# Shaping a nanobody against ThiS

The target is the thiamine biosynthesis protein ThiS from Micrococcales. The site spans strands, a loop and a neighbouring helical surface, with a hydrophobic centre flanked by charged residues.

Target sequence: MESRSAPVPGPGTGASLPEIEVHLFAAVAAALGAERMLLRAGTVDEALGQLRAATDAPGARVLDSCSLLVNSVVCRDRTRALAPGDRVDVLPPFAGG

Starting nanobody: QVQLVESGGGLVQAGGSLRLSCAVSGRTFSTINVGWFRQAPGKEREFVAGINSRGGSPYVADSAKGRFTISRDNAKNSVYLQMDSLKPEDTALYYCAAHERRGTFFLIDTNGYAYWGQGTQVTVSS

The predicted pose of the binder on its target:
């Protein structure tokens, strides 16, 4: 398996996972009790796993039905690699209809 | 049941350094996560740096990356913000804040923090 995380280091080392900003909206923000987080994750799935660990079962269900944007672009492939400085928006499943 | 007291602020010339301290009292230092925030006149309070209670690298906001370092001394129940290469735009009231949510993330909104210090003024003259 090829390493997609090879040598895109955070500051100073290749051992660091990318530092990303996660923005939570509406019911997602309410479920997690936060609107913005910084975290280290190599993929969207890893970022979501950290969010699930930070909430309870109802919050996890909200996360399981959310829509995702990476850098303002819809992301359907949650195995997508993240880069340092990426922004992930987590939106509830109905955003206007 | 958690109290935070900041110290170390003052007046310094541009290019200088200050070290802020956040002394934490209470039974929960080993479980608390600390963030430093700052508020300049007329602006909203903004996240500067964070350090979690359990392992992992600290985080420093982009505006301060390479100039500020956050560290934790468990023996002294204290968190420090070392501020080097200070600029006039770093002038602000600096707050330490704490929360006890588990995880490796950093909360950057003030509403995620349950405990707040009184703030210490940092003034950087040109």
């Amino acid at each position: 398996m090829e390493s997609r995380s090879a040598p895109v280091p955070g500051p100073g080392t290749g051992a660091s996972l990318p530092e990303i900003e996660v923005h939570l909206f509406a019911a997602v923000a309410a479920a997690l009790g936060a609107e913005r987080m910084l975290l280290r994750a190599g993929t969207v799935d890893e970022a979501l796993g950290q969010l699930r660990a930070a909430t309870d079962a109802p919050g996890a269900r909200v996360l399981d039905s959310c829509s995702l944007l990476v850098n303002s672009v819809v992301c359907r492939d949650r195995t997508r690699a993240l880069a340092p400085g990426d922004r992930v928006d987590v939106l509830p499943p109905f955003a206007g209809g | 049941q958690v109290q935070l007291v900041e110290s170390g602020g003052g007046l310094v010339q541009a290019g200088g350094s200050l070290r802020l301290s956040c002394a934490v009292s209470g039974r929960t230092f080993s479980t608390i996560n600390v963030g430093w925030f700052r508020q300049a006149p007329g602006k909203e309070r903004e996240f500067v740096a964070g350090i979690n209670s359990r392992g992992g690298s600290p985080y420093v906001a982009d505006s301060a990356k390479g100039r500020f370092t956050i560290s934790r001394d468990n023996a002294k129940n204290s968190v420090y913000l070392q501020m080097d290469s200070l600029k006039p735009e770093d002038t602000a009231l600096y707050y330490c804040a704490a929360h006890e949510r588990r995880g490796t993330f950093f909360l950057i909104d003030t509403n995620g923090y349950a405990y707040w210090g009184q703030g210490t003024q940092v003034t950087v003259s040109s």

All structures and binding outcomes here are computed, and none is measured. Numbering is sequential along each chain. Each variant is compared with the baseline, the best design so far.

## 1. Asn52→Leu

Problem: Binder Asn52, in CDR2, makes no lasting contact with the target. Does substituting leucine matter?

Solution: The predicted effect is positive, and Leu52 joins the baseline. It makes no lasting contact either, but binder Phe105 now reaches target Leu51, suggesting an indirect benefit.

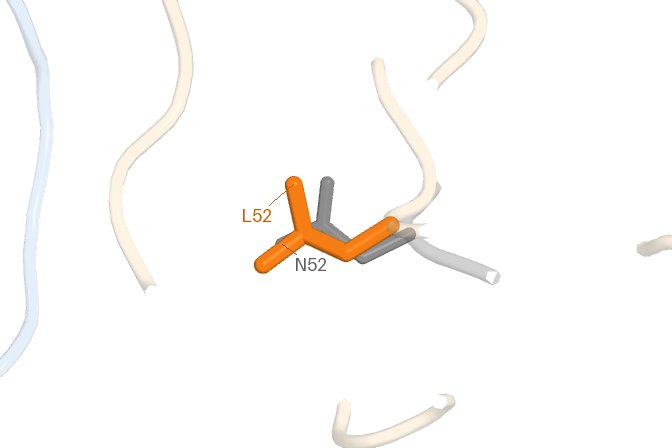
Asn52→Leu, with the old side chain gray and the new orange; target residues, blue elsewhere, are too distant to appear. Dashes in these pictures mark polar contacts in a single prediction; the discussion ignores those that don't recur across predictions.

## 2. Pro58→Gln, Arg102→Val, Ile108→Tyr

Problem: In CDR2, Pro58's backbone hydrogen-bonds to target Arg40. In CDR3, Arg102 touches target Ala54 and bonds to Thr55's backbone, while Ile108 rests against target Arg36 and Leu38. What happens with glutamine, valine and tyrosine, respectively?

Solution: The variant is predicted to bind far worse and is dropped. No reliable binding arrangement emerges, and no single substitution can be blamed.

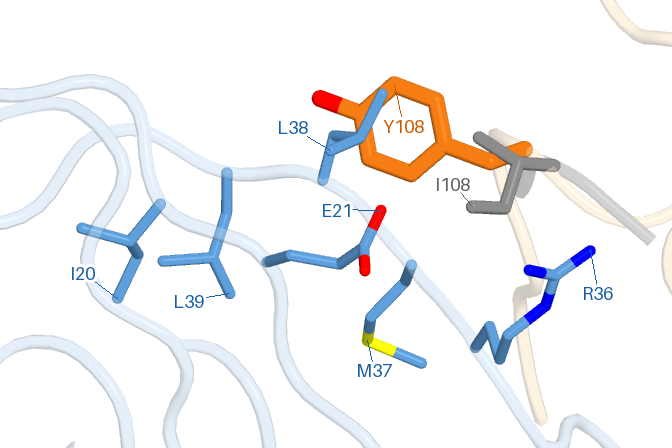
Ile108→Tyr, overlaid on the baseline pose near target Glu21, Arg36, Met37 and Leu38.

## 3. Ile108→Thr

Problem: Binder Ile108 lies against target Arg36 and Leu38. What does threonine alone do here?

Solution: A much weaker binder is expected, so isoleucine stays. The nanobody cannot be placed confidently. Threonine is smaller and polar, and probably covers this strand's nonpolar surface poorly.

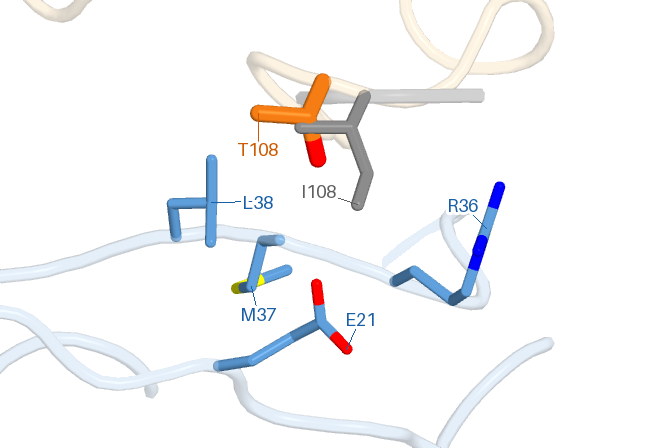
Ile108→Thr, overlaid on the baseline pose beside target Glu21, Arg36, Met37 and Leu38.

## 4. Asp109→Glu

Problem: Asp109, in CDR3, forms a salt bridge with target Arg36 and bonds to its backbone, but sits near the target's similarly charged Glu35. How does a longer acid fare?

Solution: It is predicted to bind far more weakly, and the baseline stands. No dependable pose is found. Since the charge is unchanged, the extra length may be the difficulty.

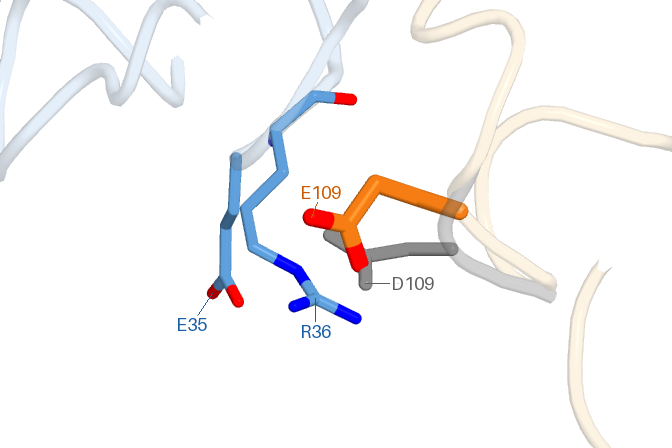
Asp109→Glu, overlaid on the baseline pose beside target Glu35 and Arg36.

## 5. Arg101→Trp, Phe105→Ile, Asp109→Gly

Problem: In CDR3, Arg101 bonds to the backbone of target Leu32 and Gly33, Phe105 contacts target Met37, Leu39, Leu51 and Ala54, and Asp109 pairs with target Arg36. What do tryptophan, isoleucine and glycine do together?

Solution: The variant is predicted to bind better, and all three enter the baseline. Trp101 covers target Leu32, Ala34, Met37 and Ala54. Ile105 meets target Met37, Leu39, Gln50 and Leu51, and Gly109 bonds backbone to backbone with target Arg36. These contacts may outweigh lost hydrogen bonds to target Arg40 and Gln50, though this variant cannot apportion credit.

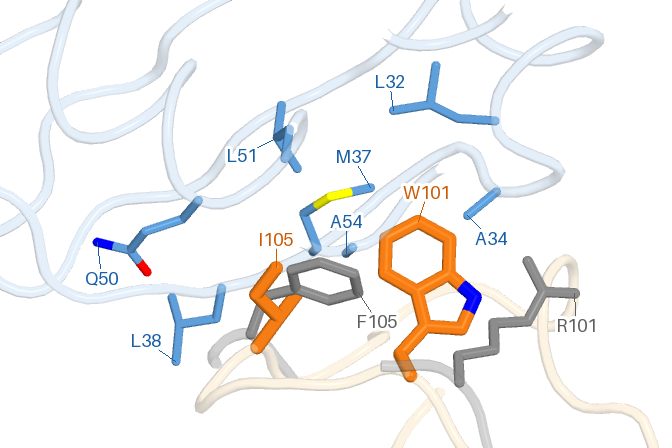
Phe105→Ile and Arg101→Trp among target Leu32, Met37, Gln50, Leu51 and Ala54.

## 6. Gly109→Asp

Problem: Binder Gly109 shares a backbone hydrogen bond with target Arg36. What if aspartate returns?

Solution: The predicted effect is negative, so glycine remains. Aspartate touches target Glu35 and Arg36 and bonds to their backbones, but crowding and repulsion from Glu35 plausibly cost more than this gains.

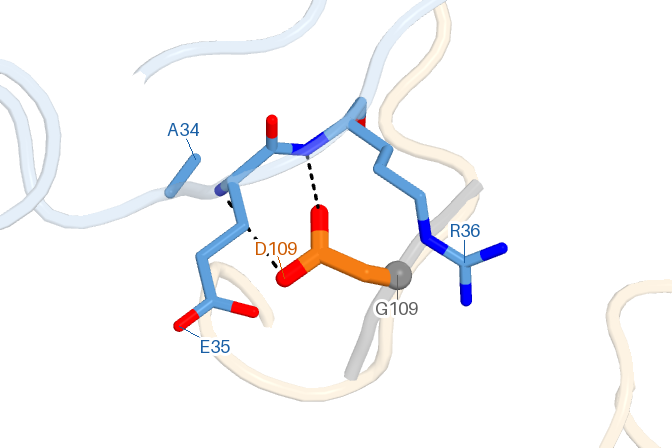
Gly109→Asp beside target Ala34, Glu35 and Arg36.

## 7. Tyr59→Phe, Thr104→Val, Ile105→Thr

Problem: Tyr59, in CDR2, contacts target Glu19 and Leu38. In CDR3, Thr104 grazes target Leu38, Leu39 and Gln50, and Ile105 sits among target Met37, Leu39, Gln50 and Leu51. What follows from phenylalanine, valine and threonine, respectively?

Solution: This is expected to be a much weaker binder, and none is kept. Phe59 contacts target Leu38 through Arg40, Val104 meets target Gln50, and Thr105 retains only target Met37 and Leu39. Reduced hydrophobic packing at binder position 105 may contribute, but the substitutions are not separated.

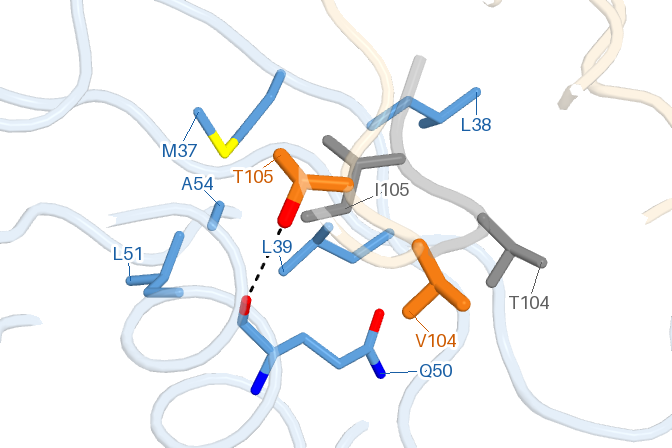
Ile105→Thr and Thr104→Val near target Met37, Leu39, Gln50 and Leu51.

## 8. Leu107→Ile

Problem: Leu107, in CDR3, leans on target Met37. Does its isomer isoleucine behave differently?

Solution: Predicted binding is essentially unchanged, and leucine stays. Isoleucine touches target Ala34 instead, apparently trading one nonpolar contact for another.

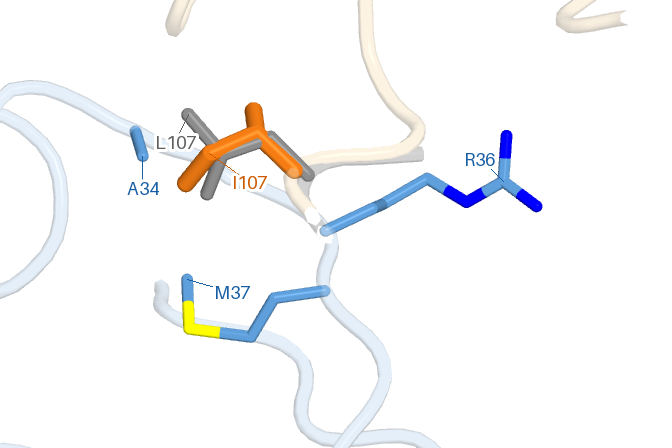
Leu107→Ile near target Ala34, Arg36 and Met37.

## 9. Trp101→Arg

Problem: Binder Trp101 spreads over target Leu32, Ala34, Met37 and Ala54. What does restoring arginine do?

Solution: The variant is predicted to bind more tightly and becomes the baseline. Arginine bonds to the backbones of target Leu32 and Ala54, and the bonds to target Arg40 and Gln50 return. Backbone oxygens here may suit arginine's hydrogen-bond donors better than an aromatic ring.

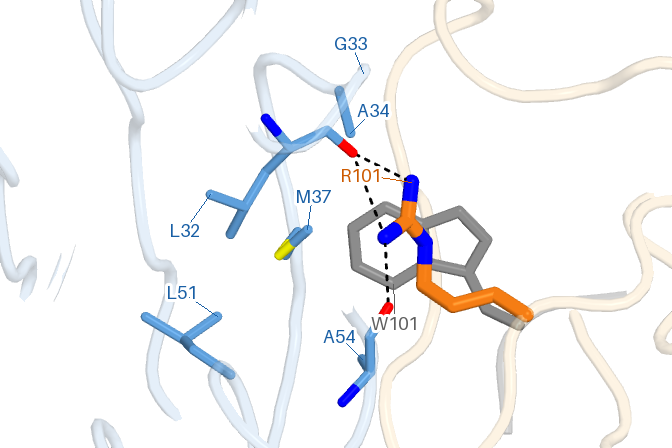
Trp101→Arg among target Leu32, Gly33, Ala34, Met37 and Ala54.

## 10. Gly109→Leu

Problem: Binder Gly109 now only brushes target Arg36. How does a hydrophobic leucine fare there?

Solution: The predicted effect is strongly negative, and glycine is retained. No trustworthy pose emerges; the loop may lack room for leucine or need glycine's flexibility.

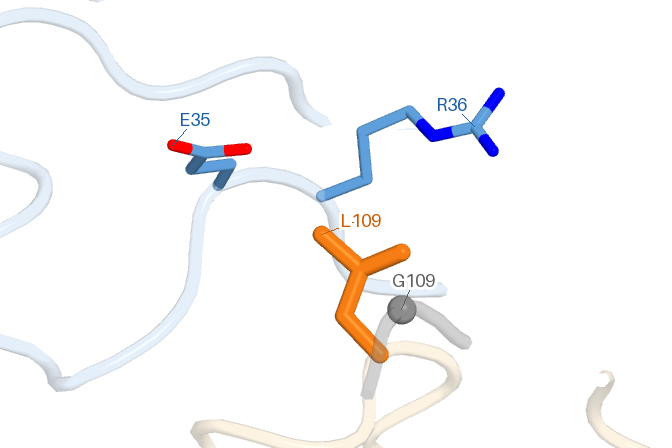
Gly109→Leu beside target Glu35 and Arg36.

## 11. Asn111→Thr

Problem: Asn111, in CDR3, rests on target Glu35. What changes with threonine?

Solution: The variant is predicted to bind worse and is set aside. Threonine touches target Ala34 and hydrogen-bonds to Glu35, but binder Thr104 loses its bond to target Gln50. Branching near the backbone may shift the loop.

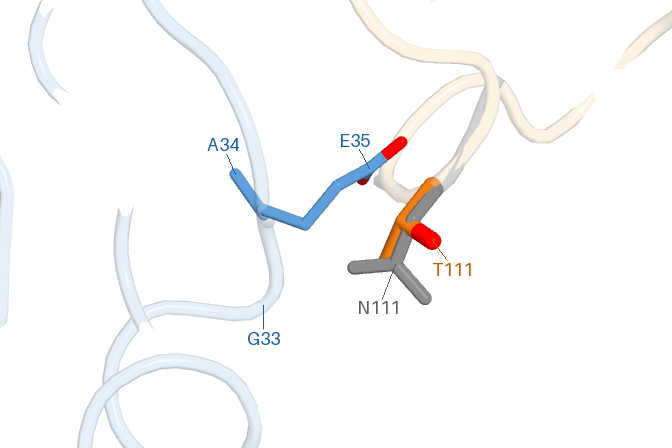
Asn111→Thr near target Gly33, Ala34 and Glu35.

## 12. Pro58→Gly

Problem: Binder Pro58 bonds to target Arg40 through its backbone. What happens with glycine?

Solution: A far weaker binder is expected, so proline stays. Glycine hardly reaches target Arg40, and binder Ser57 loses its bond there too. Proline's rigidity probably positions both backbone groups.

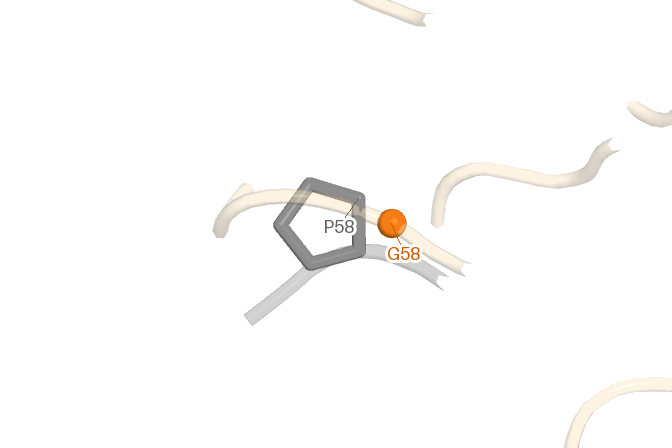
Pro58→Gly, with no target residue near enough to draw.

## 13. Ser57→Arg

Problem: Ser57, in CDR2, also offers its backbone to target Arg40. What does arginine bring?

Solution: The variant is predicted to bind much more weakly, and serine remains. Arg57 forms a salt bridge with target Glu19 but lies against the target's positive Arg40. Binder Tyr59 and Lys65 lose target Glu19, and binder Pro58 loses its bond. The new charge pair seems to displace a better network.

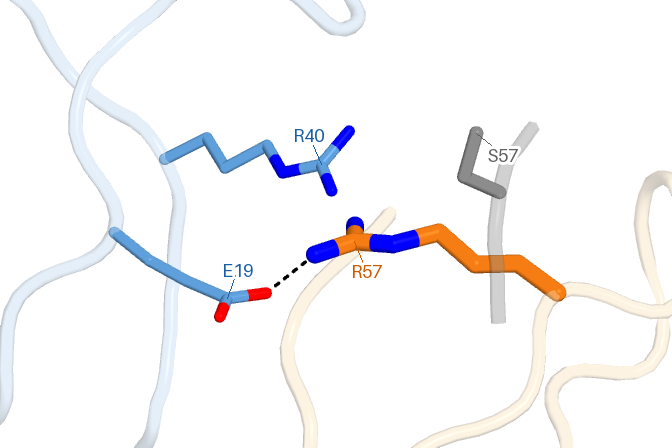
Ser57→Arg with target Glu19 and Arg40.

## 14. Leu107→Glu

Problem: Binder Leu107 contacts target Met37. What is the effect of glutamate?

Solution: The nanobody is predicted to bind far worse, so the baseline holds. Glutamate only skims target Ala34, Arg36 and Met37. Since isoleucine is tolerated, this position likely needs a nonpolar side chain.

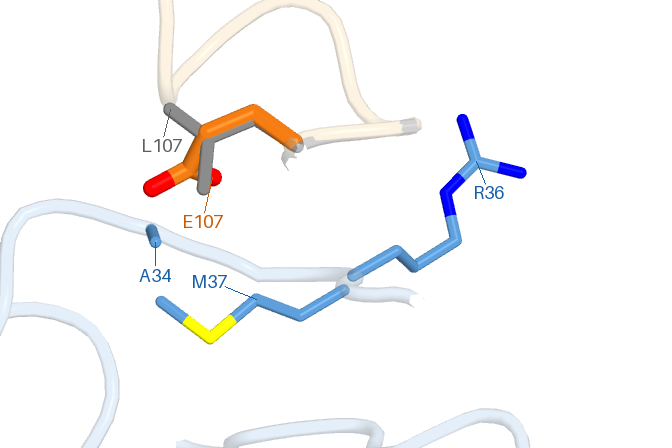
Leu107→Glu near target Ala34, Arg36 and Met37.

## 15. Ile105→Phe

Problem: Binder Ile105 contacts target Met37, Leu39, Gln50 and Leu51. How does the original phenylalanine compare?

Solution: It is expected to give a weaker binder, and isoleucine is kept. The ring retains target Met37 and Leu39 but exchanges Gln50 and Leu51 for Ala54. Isoleucine appears to fit better between strand and helix.

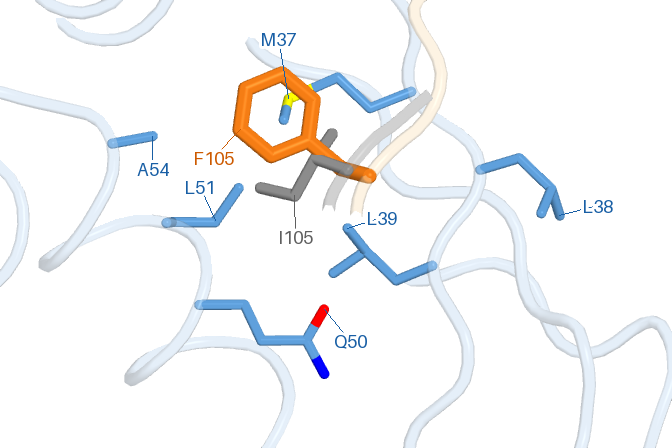
Ile105→Phe among target Met37, Leu39, Gln50, Leu51 and Ala54.

## 16. Gly109→Ile

Problem: Binder Gly109 has only glancing contact with target Arg36. What about isoleucine?

Solution: The predicted effect is strongly negative, leaving glycine in place. As with leucine, no convincing complex emerges, consistent with limited room or a need for flexibility.

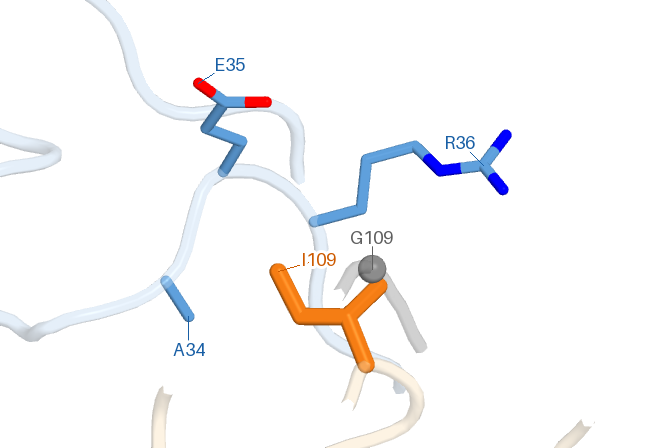
Gly109→Ile beside target Ala34, Glu35 and Arg36.

## 17. Asn111→Val

Problem: Binder Asn111 touches target Glu35. How does nonpolar valine fare?

Solution: The variant is predicted to bind more weakly, so asparagine stays. Valine contacts target Ala34 and Glu35, and binder Arg101 gains a bond to target Gly33, but bonds to target Arg40 and Gln50 disappear. Like threonine, valine branches near the backbone and may unsettle the wider interface.

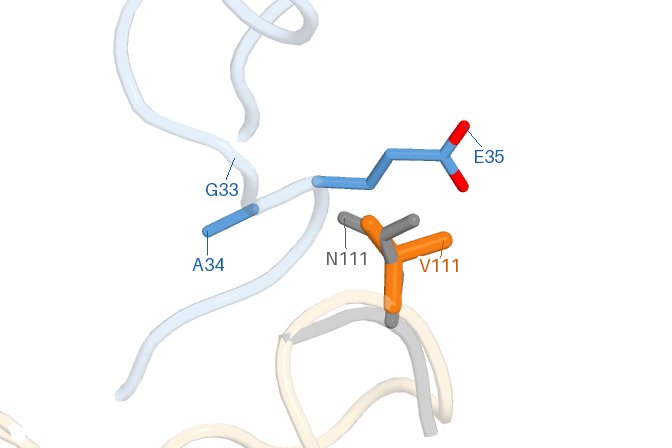
Asn111→Val near target Gly33, Ala34 and Glu35.

## What ThiS wants from a binder

The best design is variant 9, which differs from the start by Asn52→Leu, Phe105→Ile and Asp109→Gly. It is predicted to bind far better than the starting nanobody, with a confidently modelled interface.

Final sequence: QVQLVESGGGLVQAGGSLRLSCAVSGRTFSTINVGWFRQAPGKEREFVAGILSRGGSPYVADSAKGRFTISRDNAKNSVYLQMDSLKPEDTALYYCAAHERRGTIFLIGTNGYAYWGQGTQVTVSS

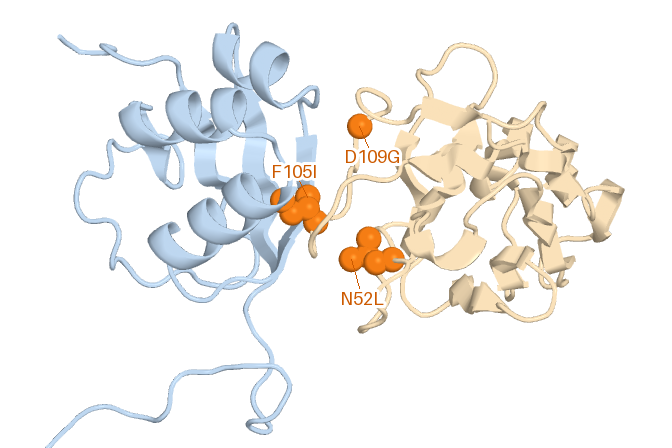
The final complex, with the target pale blue, the binder pale orange and side chains that differ from the start as orange spheres.

The predictions favor a CDR3 that pairs with the target strand, with the backbones of binder Phe106 and Ile108 bonding to target Leu38 and Arg36. Hydrophobic binder side chains carry the centre: isoleucine at 105 and 108, and leucine or isoleucine at 107. Around them, Arg101 bonds to the target backbone, Thr104 bonds to target Gln50, and Asn111 rests on target Glu35.

In CDR2, the predictions favor Ser57 and Pro58 holding target Arg40, with Tyr59 and framework Lys65 engaging target Glu19. Binder Leu52 and Gly109 are preferred despite little direct contact. On the binder, the predictions argue against bulk or negative charge at 109, polar residues in the hydrophobic centre, threonine or valine at 111, glycine at 58 and arginine at 57.